# An antibody against a Triparma laevis COX assembly protein

The target is a mitochondrial COX assembly protein from Triparma laevis, or possibly one domain of it. The site is mostly helical, spanning one stretch with glutamates and small or aliphatic residues and another rich in aromatic and charged side chains.

Target sequence: MSSAADRKDTGRDGRLNYSNQAEHALRKELSEIAKTACKENSVALGDCARKEGILVVFKCRKEKDALNSCLNVFTNEKAFEEYKQKRALELSQK

The starting antibody Fv: VH: QVQLQESGPGLVEPSGTLSLTCAVSGGSIEGSYAWTWVRQTPGTGLEWIGEIEDSGSTKYNPSLKSRVTISVDKSKNQFSLKLSSVIAADTAAYYCARGLLFFSPFDYWGQGTLVTVSS VL: DIQMTQSPSSLSASVGDRVSITCRASQNVGSRLNWYQQKPGKAPKLLINAASYLRSGVPSRVSGSGSGTDFTLTISSLQSEDFATYYCQQDFYYPLTFGQGTKVEIK

Here is the predicted structure of the unmutated complex.
Amino acid sequence: MSSAADRKDTGRDGRLNYSNQAEHALRKELSEIAKTACKENSVALGDCARKEGILVVFKCRKEKDALNSCLNVFTNEKAFEEYKQKRALELSQK
Amino acid sequence: QVQLQESGPGLVEPSGTLSLTCAVSGGSIEGSYAWTWVRQTPGTGLEWIGEIEDSGSTKYNPSLKSRVTISVDKSKNQFSLKLSSVIAADTAAYYCARGLLFFSPFDYWGQGTLVTVSS
Amino acid sequence: DIQMTQSPSSLSASVGDRVSITCRASQNVGSRLNWYQQKPGKAPKLLINAASYLRSGVPSRVSGSGSGTDFTLTISSLQSEDFATYYCQQDFYYPLTFGQGTKVEIK
């Protein structure tokens, strides 16, 4: 089981640099964590969608905005950079 | 709504084993969660003991690592703590909590259970 | 281990006051700082994660700021229900560590 984090390239300033494929995989991993963290918002949107049907775009805007706001807390660019740093610490300790 | 509840004996003899279980209801134990034990005393404050993923993978506080075992039972939606060779300093309120892998704010906590180590 | 140092250890304030609690990490933790409120006999309650993101159901008078090593929790207009002990917690390094707490007493 080789993760995207295993293919890192350390740059001149000591920051960890990952290939585009590795960064894509790390963003996917972080997205799955975010979905877990925001599960209650996702359930709320799903409940609204089942109630409103084809009107979901108009009637469930609050639920969609709440979910997207929650996901952004975990997946914004600062969070992703910190995720890469923490993931690299975990690998160096193995 | 997710709820966590600790259970287990409130009194443990010195050199014995502290054993607690956390029952999770209103949500699944499976996911990218870090199922966590934290303890609290007036003297030492809040102390992270360790965490477990649904896969069984654990991380422990190095200060306790030789004495601590955390386990998960997915079929019962529960996770547990064993702390061996207890001493008076292990007297504390013990909490279970739900965290996340990597970045772990604790968004749900049990109500806590006091465990006293007394001779 | 990362030490989290809170200041002050306790404070007294009146309803309506603006209060601030600081938390200093012994090493850079980025934005990986969470704040909790704890009332006697109760478990901690998560208020803020990632330094500044307010949890659902937490009043807007509560806010967080900072990054790196210095963080602040601010209550802009103190209410009687804000009497509690507040803790910071970093989640960048293992073991996860908490500050020693700040007790807020209402005059």

All structures and binding outcomes here are computed, and none is measured. Numbering runs sequentially along each chain rather than following an antibody scheme. Antibody residues are marked heavy-chain or light-chain, and each variant is built on and compared with the best design so far, the current lead.

## The heavy-chain loops and their neighbours

Q: Heavy-chain L100 packs against target T36, A37 and F74, while heavy-chain P105 has no steady contact. Is the L100->Y, P105->M variant likely to gain or lose affinity?

A: It is predicted to gain, and becomes the current lead. The tyrosine keeps target T36 and A37, and the methionine takes over F74. Heavy-chain F103 moves from target E82 and K86 to L30 and I33, and heavy-chain L101 also reaches I33. Better hydrophobic packing may outweigh the lost salt bridge between heavy-chain R98 and target E40.

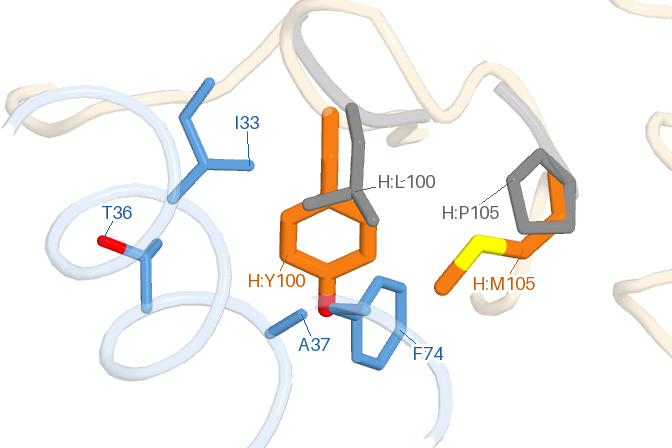
Heavy-chain L100->Y and P105->M by target I33, T36, A37 and F74, with old side chains gray, new ones orange and target residues blue. Only one of the repeated predictions is pictured each time, with dashes for its possible hydrogen bonds; a bond that most other predictions lack is treated as absent in the text.

Q: Heavy-chain S32 touches target I33 and T36, and heavy-chain K59 forms a salt bridge with target E90. Do S32->Y and K59->N strengthen the hold?

A: Yes, predicted binding strengthens, and both are carried forward. The tyrosine adds target E32 to the serine's contacts, while the asparagine has no steady partner. Wider coverage of the helix may help, though neither substitution is isolated.

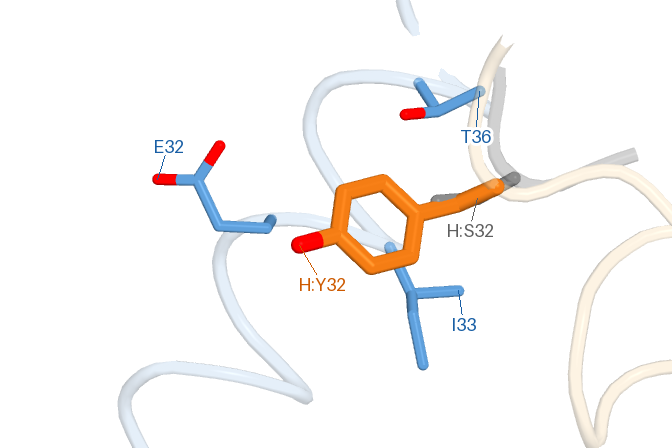
Heavy-chain S32->Y by target E32, I33 and T36.

Q: Heavy-chain F102 lies against target Y83, K86, R87 and E90. Light-chain F92 lies against target E82, Q85, K86 and L89, with a backbone hydrogen bond to K86. What is the verdict on F102->T with F92->R?

A: Unfavourable; predicted binding goes down. The threonine keeps only target Y83 and K86, the arginine grazes E82 and K86, and the antibody shifts position. Polar replacements probably cover these long side chains less well than rings do.

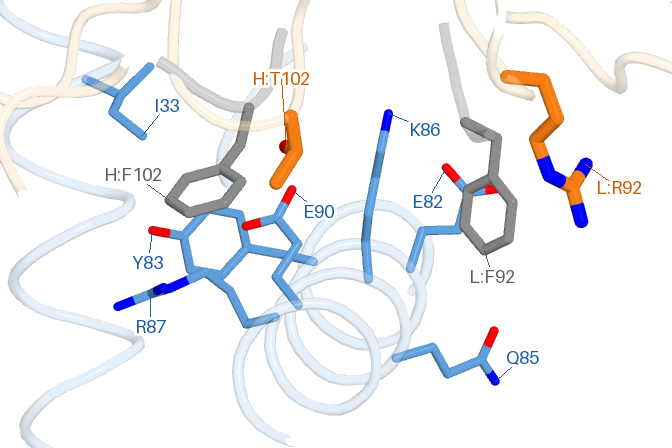
Heavy-chain F102->T and light-chain F92->R around target E82, Y83, K86 and R87.

Q: Heavy-chain Y32 covers target E32, I33 and T36, and heavy-chain Y100 covers T36 and A37. Is the Y32->F, Y100->W variant predicted to be the better binder?

A: No, it is predicted to be far worse. The phenylalanine loses target T36, the tryptophan gains no partner, and contacts with target K86 and E40 disappear elsewhere. The bulkier ring may disturb its loop, but the missing tyrosine hydroxyls could also matter.

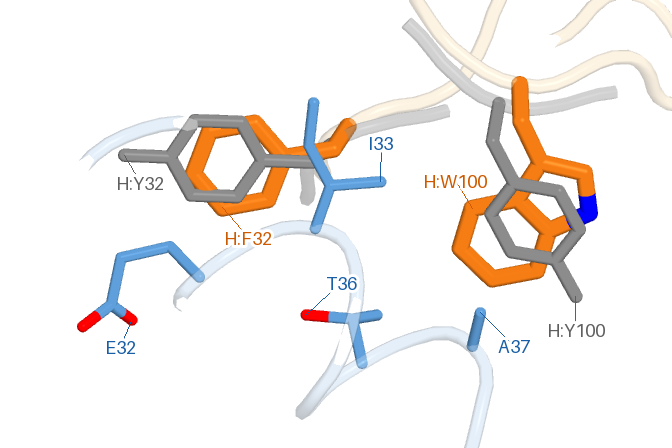
Heavy-chain Y32->F and Y100->W by target E32, I33, T36 and A37.

Q: Heavy-chain S57 grazes target K94, and heavy-chain L101 rests on target I33. What do S57->N and L101->G do to the complex?

A: They are predicted to weaken it. The asparagine still only grazes target K94, and the glycine gives up I33. Removing a hydrophobic side chain and loosening the loop plausibly explain the loss.

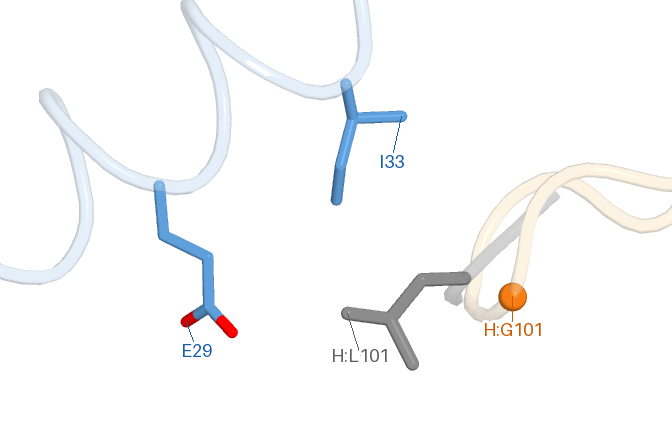
Heavy-chain L101->G by target E29 and I33.

## Across the heavy and light chains

Q: Heavy-chain Y32 sits on target E32, I33 and T36, and light-chain S31 hydrogen-bonds to target E82 through backbone and side chain. Is the Y32->W, S31->I variant likely to gain or lose affinity?

A: A large loss is predicted. The tryptophan extends to target E29, but the isoleucine trades the E82 bonds for packing on K78. A carboxylate deprived of its partners may cost more than the extra surface returns.

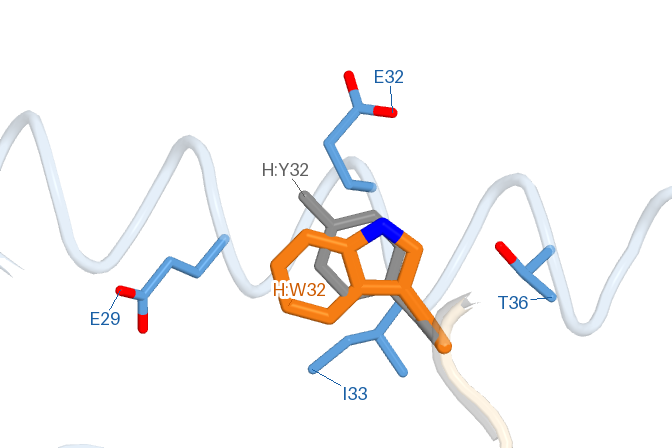
Heavy-chain Y32->W by target E29, E32, I33 and T36.

Q: With heavy-chain Y32 on target E32, I33 and T36, and light-chain F92 on target E82, Q85, K86 and L89, do Y32->D and F92->L strengthen binding?

A: No, predicted binding stays roughly where it was, and the current lead stands. The aspartate keeps target I33 and T36, and the leucine keeps only E82. Gains elsewhere, including a hydrogen bond from heavy-chain S57 to target K94, may compensate. Neither ring seems indispensable.

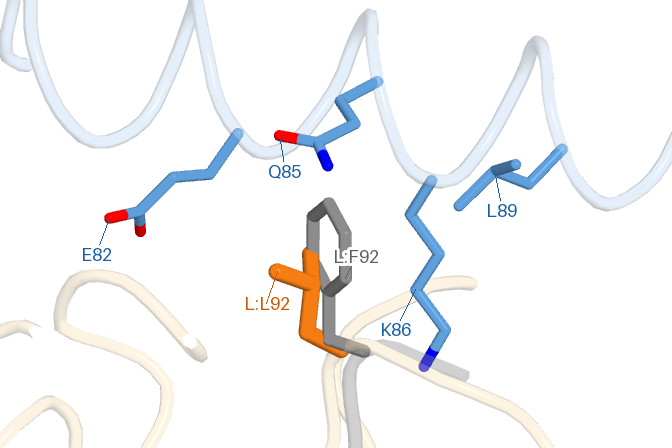
Light-chain F92->L by target E82, Q85, K86 and L89.

Q: Heavy-chain E53 sits near the like-charged target E90, and heavy-chain Y100 touches target T36 and A37. What is the verdict on E53->Q with Y100->L?

A: Neutral; predicted binding is flat, and neither is kept. The glutamine removes the repulsion but finds no partner. The leucine adds target I33 and F74, while neighbouring residues lose contacts with target I33, K86 and E40. These effects may cancel.

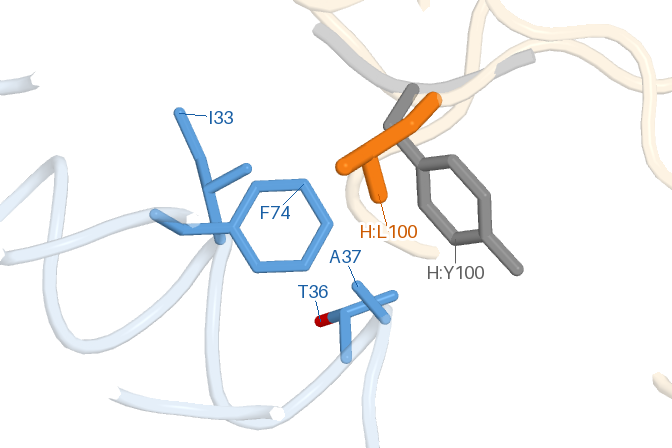
Heavy-chain Y100->L by target I33, T36, A37 and F74.

Q: Light-chain S31 hydrogen-bonds to target E82, and light-chain Y93 rests on target L89. Is the S31->R, Y93->I variant predicted to be the better binder?

A: No, it is predicted worse. The isoleucine keeps target L89. The arginine retains the backbone bond to target E82 but loses the side-chain bond and lies against K78. Serine's short hydroxyl probably suits this spot better than a long positive side chain.

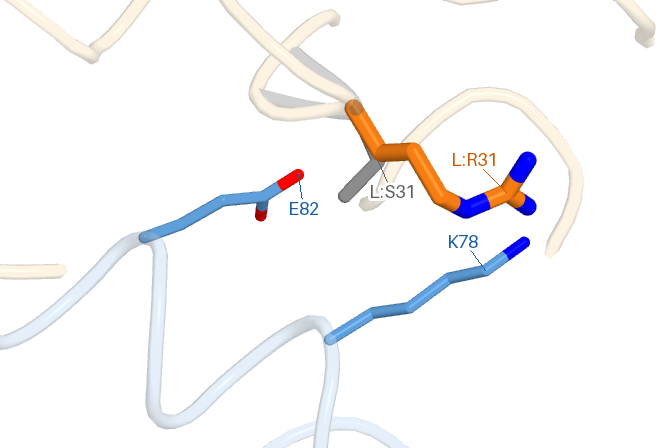
Light-chain S31->R by target K78 and E82.

Q: Heavy-chain M105 packs against target F74, and light-chain F92 against target E82, Q85, K86 and L89. What do M105->K and F92->L do to the complex?

A: They are predicted to weaken it greatly. The lysine still touches target F74 and hydrogen-bonds to the A37 backbone, while the leucine keeps only E82. Since F92->L was tolerated earlier, the likelier cause is a charge placed in a hydrophobic patch.

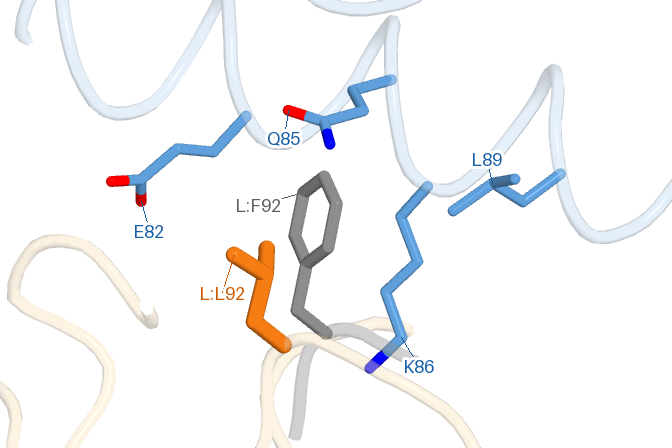
Light-chain F92->L by target E82, Q85, K86 and L89.

## The light-chain side

Q: Light-chain S31 bonds to target E82, and light-chain Y53 covers target S69, C70 and V73. Is the S31->K, Y53->L variant likely to gain or lose affinity?

A: It is predicted to lose. The leucine keeps the tyrosine's partners, but the lysine makes no steady contact and the antibody shifts. The bonds to target E82 may have helped hold it in place.

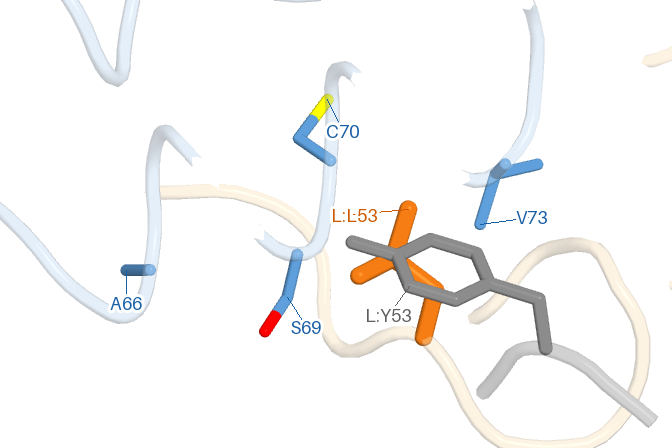
Light-chain Y53->L by target A66, S69, C70 and V73.

Q: Light-chain N49, in the framework, grazes target V73 and F74, and light-chain D91 has a backbone hydrogen bond to target K86. Do N49->G and D91->S strengthen binding?

A: No, predicted binding gets weaker. The glycine loses a marginal contact and the serine keeps the backbone bond. Another backbone bond to target K86 passes from light-chain F92 to heavy-chain F102. These small changes do not clearly explain the result.

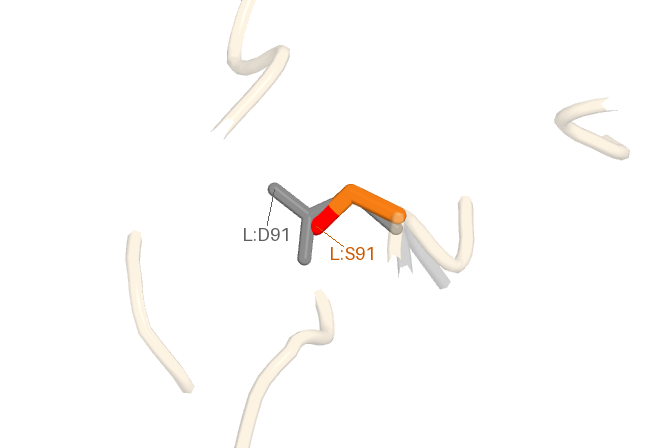
Light-chain D91->S, with no target residue close enough to be drawn.

Q: Again starting from light-chain S31 on target E82 and light-chain Y53 on target S69, C70 and V73, what is the verdict on S31->E with Y53->L?

A: Strongly unfavourable; predicted binding falls far. The glutamate forms a salt bridge with target K78 but loses the E82 bonds, and the leucine keeps only V73. This fares worse than the lysine version, perhaps because it puts an acid near target E82.

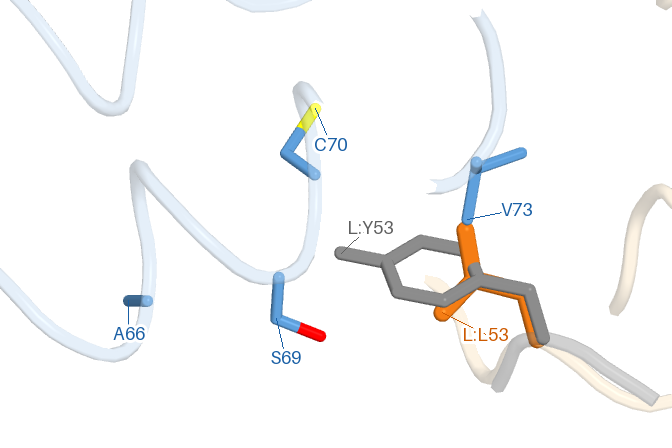
Light-chain Y53->L by target A66, S69, C70 and V73.

## Around the target's C-terminal helix

Q: Heavy-chain E53 faces the like-charged target E90, and light-chain F92 spans target E82, Q85, K86 and L89. Is the E53->R, F92->L variant predicted to be the better binder?

A: Yes, it is predicted better and becomes the current lead. The arginine forms a salt bridge with target E90, and the leucine packs against E82 and Q85. Heavy-chain S104 and light-chain Y93 gain hydrogen bonds to target K86 and Q85, respectively. Turning repulsion into attraction probably helps, though the leucine may contribute.

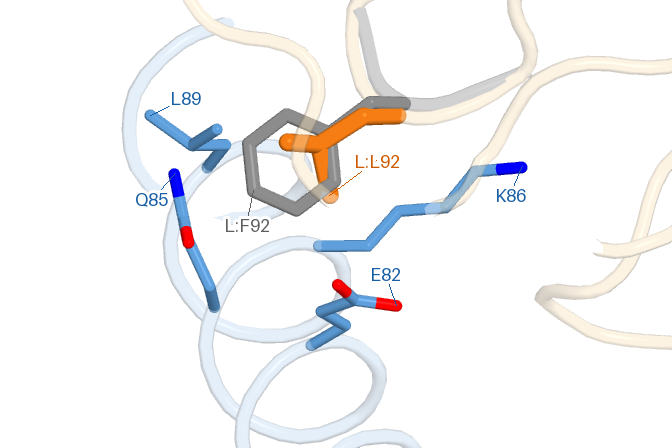
Light-chain F92->L by target E82, Q85, K86 and L89.

Q: Heavy-chain S57 grazes target E90 and K94, and light-chain L92 packs against target E82 and Q85. What do S57->Y and L92->T do to the complex?

A: They are predicted to weaken it greatly. The tyrosine only brushes target E90 and Q93, and the threonine only K86. The antibody shifts, bringing heavy-chain R53 near the like-charged target R87. Added bulk at one position or lost packing at the other could be responsible.

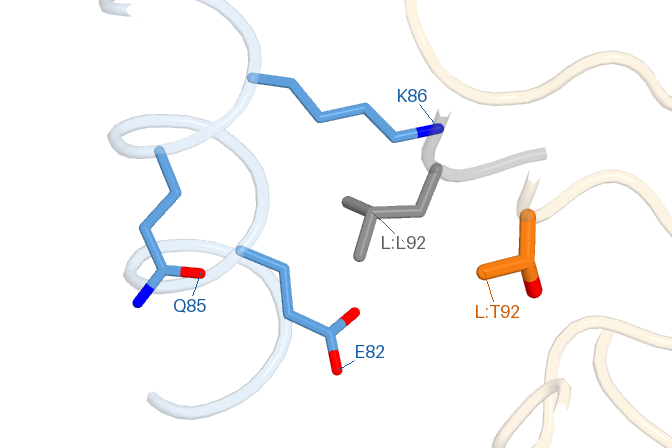
Light-chain L92->T by target E82, Q85 and K86.

Q: Heavy-chain F103 contacts target L30, I33, F74 and Y83. Light-chain Y93 bonds to target Q85 and rests on L89. Is the F103->L, Y93->T variant likely to gain or lose affinity?

A: It is predicted to lose. The leucine reaches only target I33, and the threonine has no steady partner. Both seem too small to replace the rings.

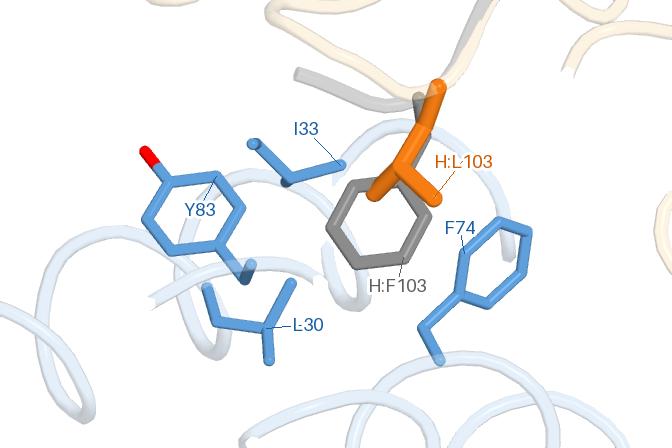
Heavy-chain F103->L by target L30, I33, F74 and Y83.

Q: Heavy-chain Y100 touches target T36 and A37, and heavy-chain F102 touches target Y83, K86, R87 and E90. Do Y100->Q and F102->I strengthen binding?

A: No, predicted binding gets much weaker. The glutamine lies against target I33, A37 and F74, and the isoleucine loses E90 while gaining a backbone bond to K86. Heavy-chain F103 leaves target L30, I33 and F74 for E82 and K86, which probably undoes valuable hydrophobic packing.

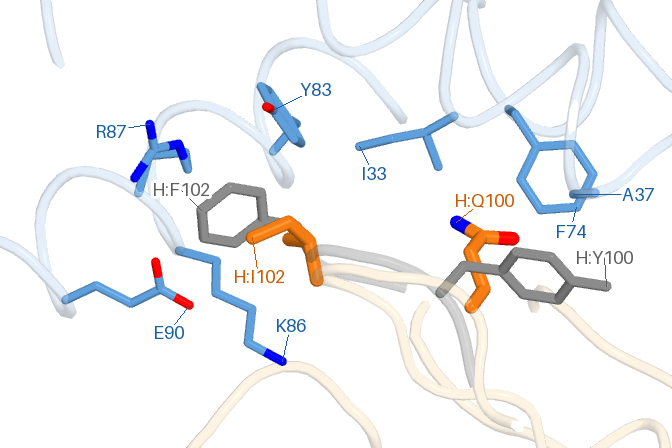
Heavy-chain Y100->Q and F102->I around target I33, F74, Y83 and K86.

Q: Heavy-chain S104 hydrogen-bonds to target K86, and light-chain A50 grazes target V73. What is the verdict on S104->V with A50->P?

A: Unfavourable; predicted binding goes down. Valine has no hydroxyl to offer target K86, and the proline still only grazes V73. The lost bond is a plausible cause, though proline may also strain its loop.

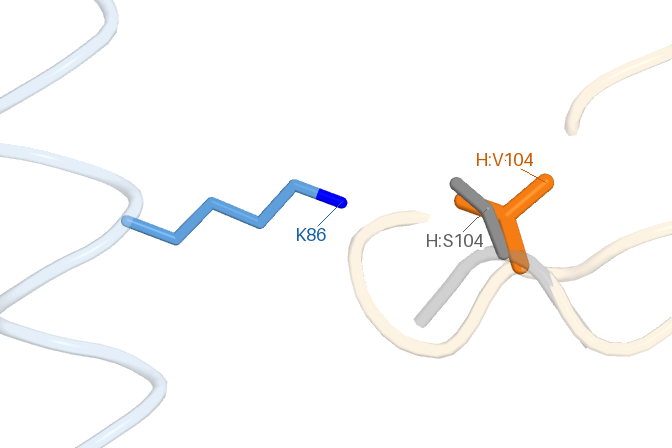
Heavy-chain S104->V by target K86.

## What the target wants

The best design carries heavy-chain S32->Y, E53->R, K59->N, L100->Y and P105->M, plus light-chain F92->L. It is predicted to bind far better than the start, with a confidently modelled interface.

Its sequence: VH: QVQLQESGPGLVEPSGTLSLTCAVSGGSIEGYYAWTWVRQTPGTGLEWIGEIRDSGSTNYNPSLKSRVTISVDKSKNQFSLKLSSVIAADTAAYYCARGYLFFSMFDYWGQGTLVTVSS VL: DIQMTQSPSSLSASVGDRVSITCRASQNVGSRLNWYQQKPGKAPKLLINAASYLRSGVPSRVSGSGSGTDFTLTISSLQSEDFATYYCQQDLYYPLTFGQGTKVEIK

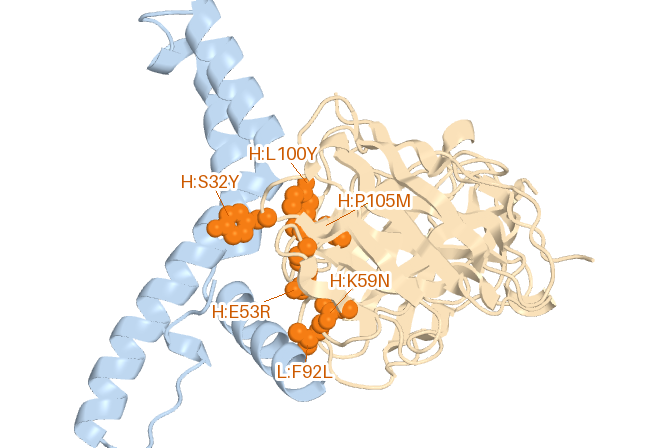
The whole final complex, with the target pale blue, the antibody pale orange and side chains that differ from the start as orange spheres.

Because substitutions came in pairs, preferences at single positions remain inferences. The predictions favor a hydrophobic centre: heavy-chain F103 against target L30, I33, F74 and Y83, heavy-chain L101 on I33, and heavy-chain M105 on F74. Beside it, they favor a ring at heavy-chain 102 along target Y83, K86, R87 and E90. Tyrosines at heavy-chain 32 and 100 cover the helix around target T36, though aspartate and leucine, respectively, appear tolerated.

Around this centre, the predictions favor matched polar partners: heavy-chain R53 for target E90, and small hydroxyls at light-chain 31 for target E82 and heavy-chain 104 for target K86. Leucine or phenylalanine suits light-chain 92, and tyrosine at light-chain 93 serves both target Q85 and L89.

They disfavor variants that shrink heavy-chain 101 to 103, put a charge at heavy-chain 105, place tryptophan at heavy-chain 32 or 100, make light-chain 92 polar, or replace light-chain S31 with a larger side chain.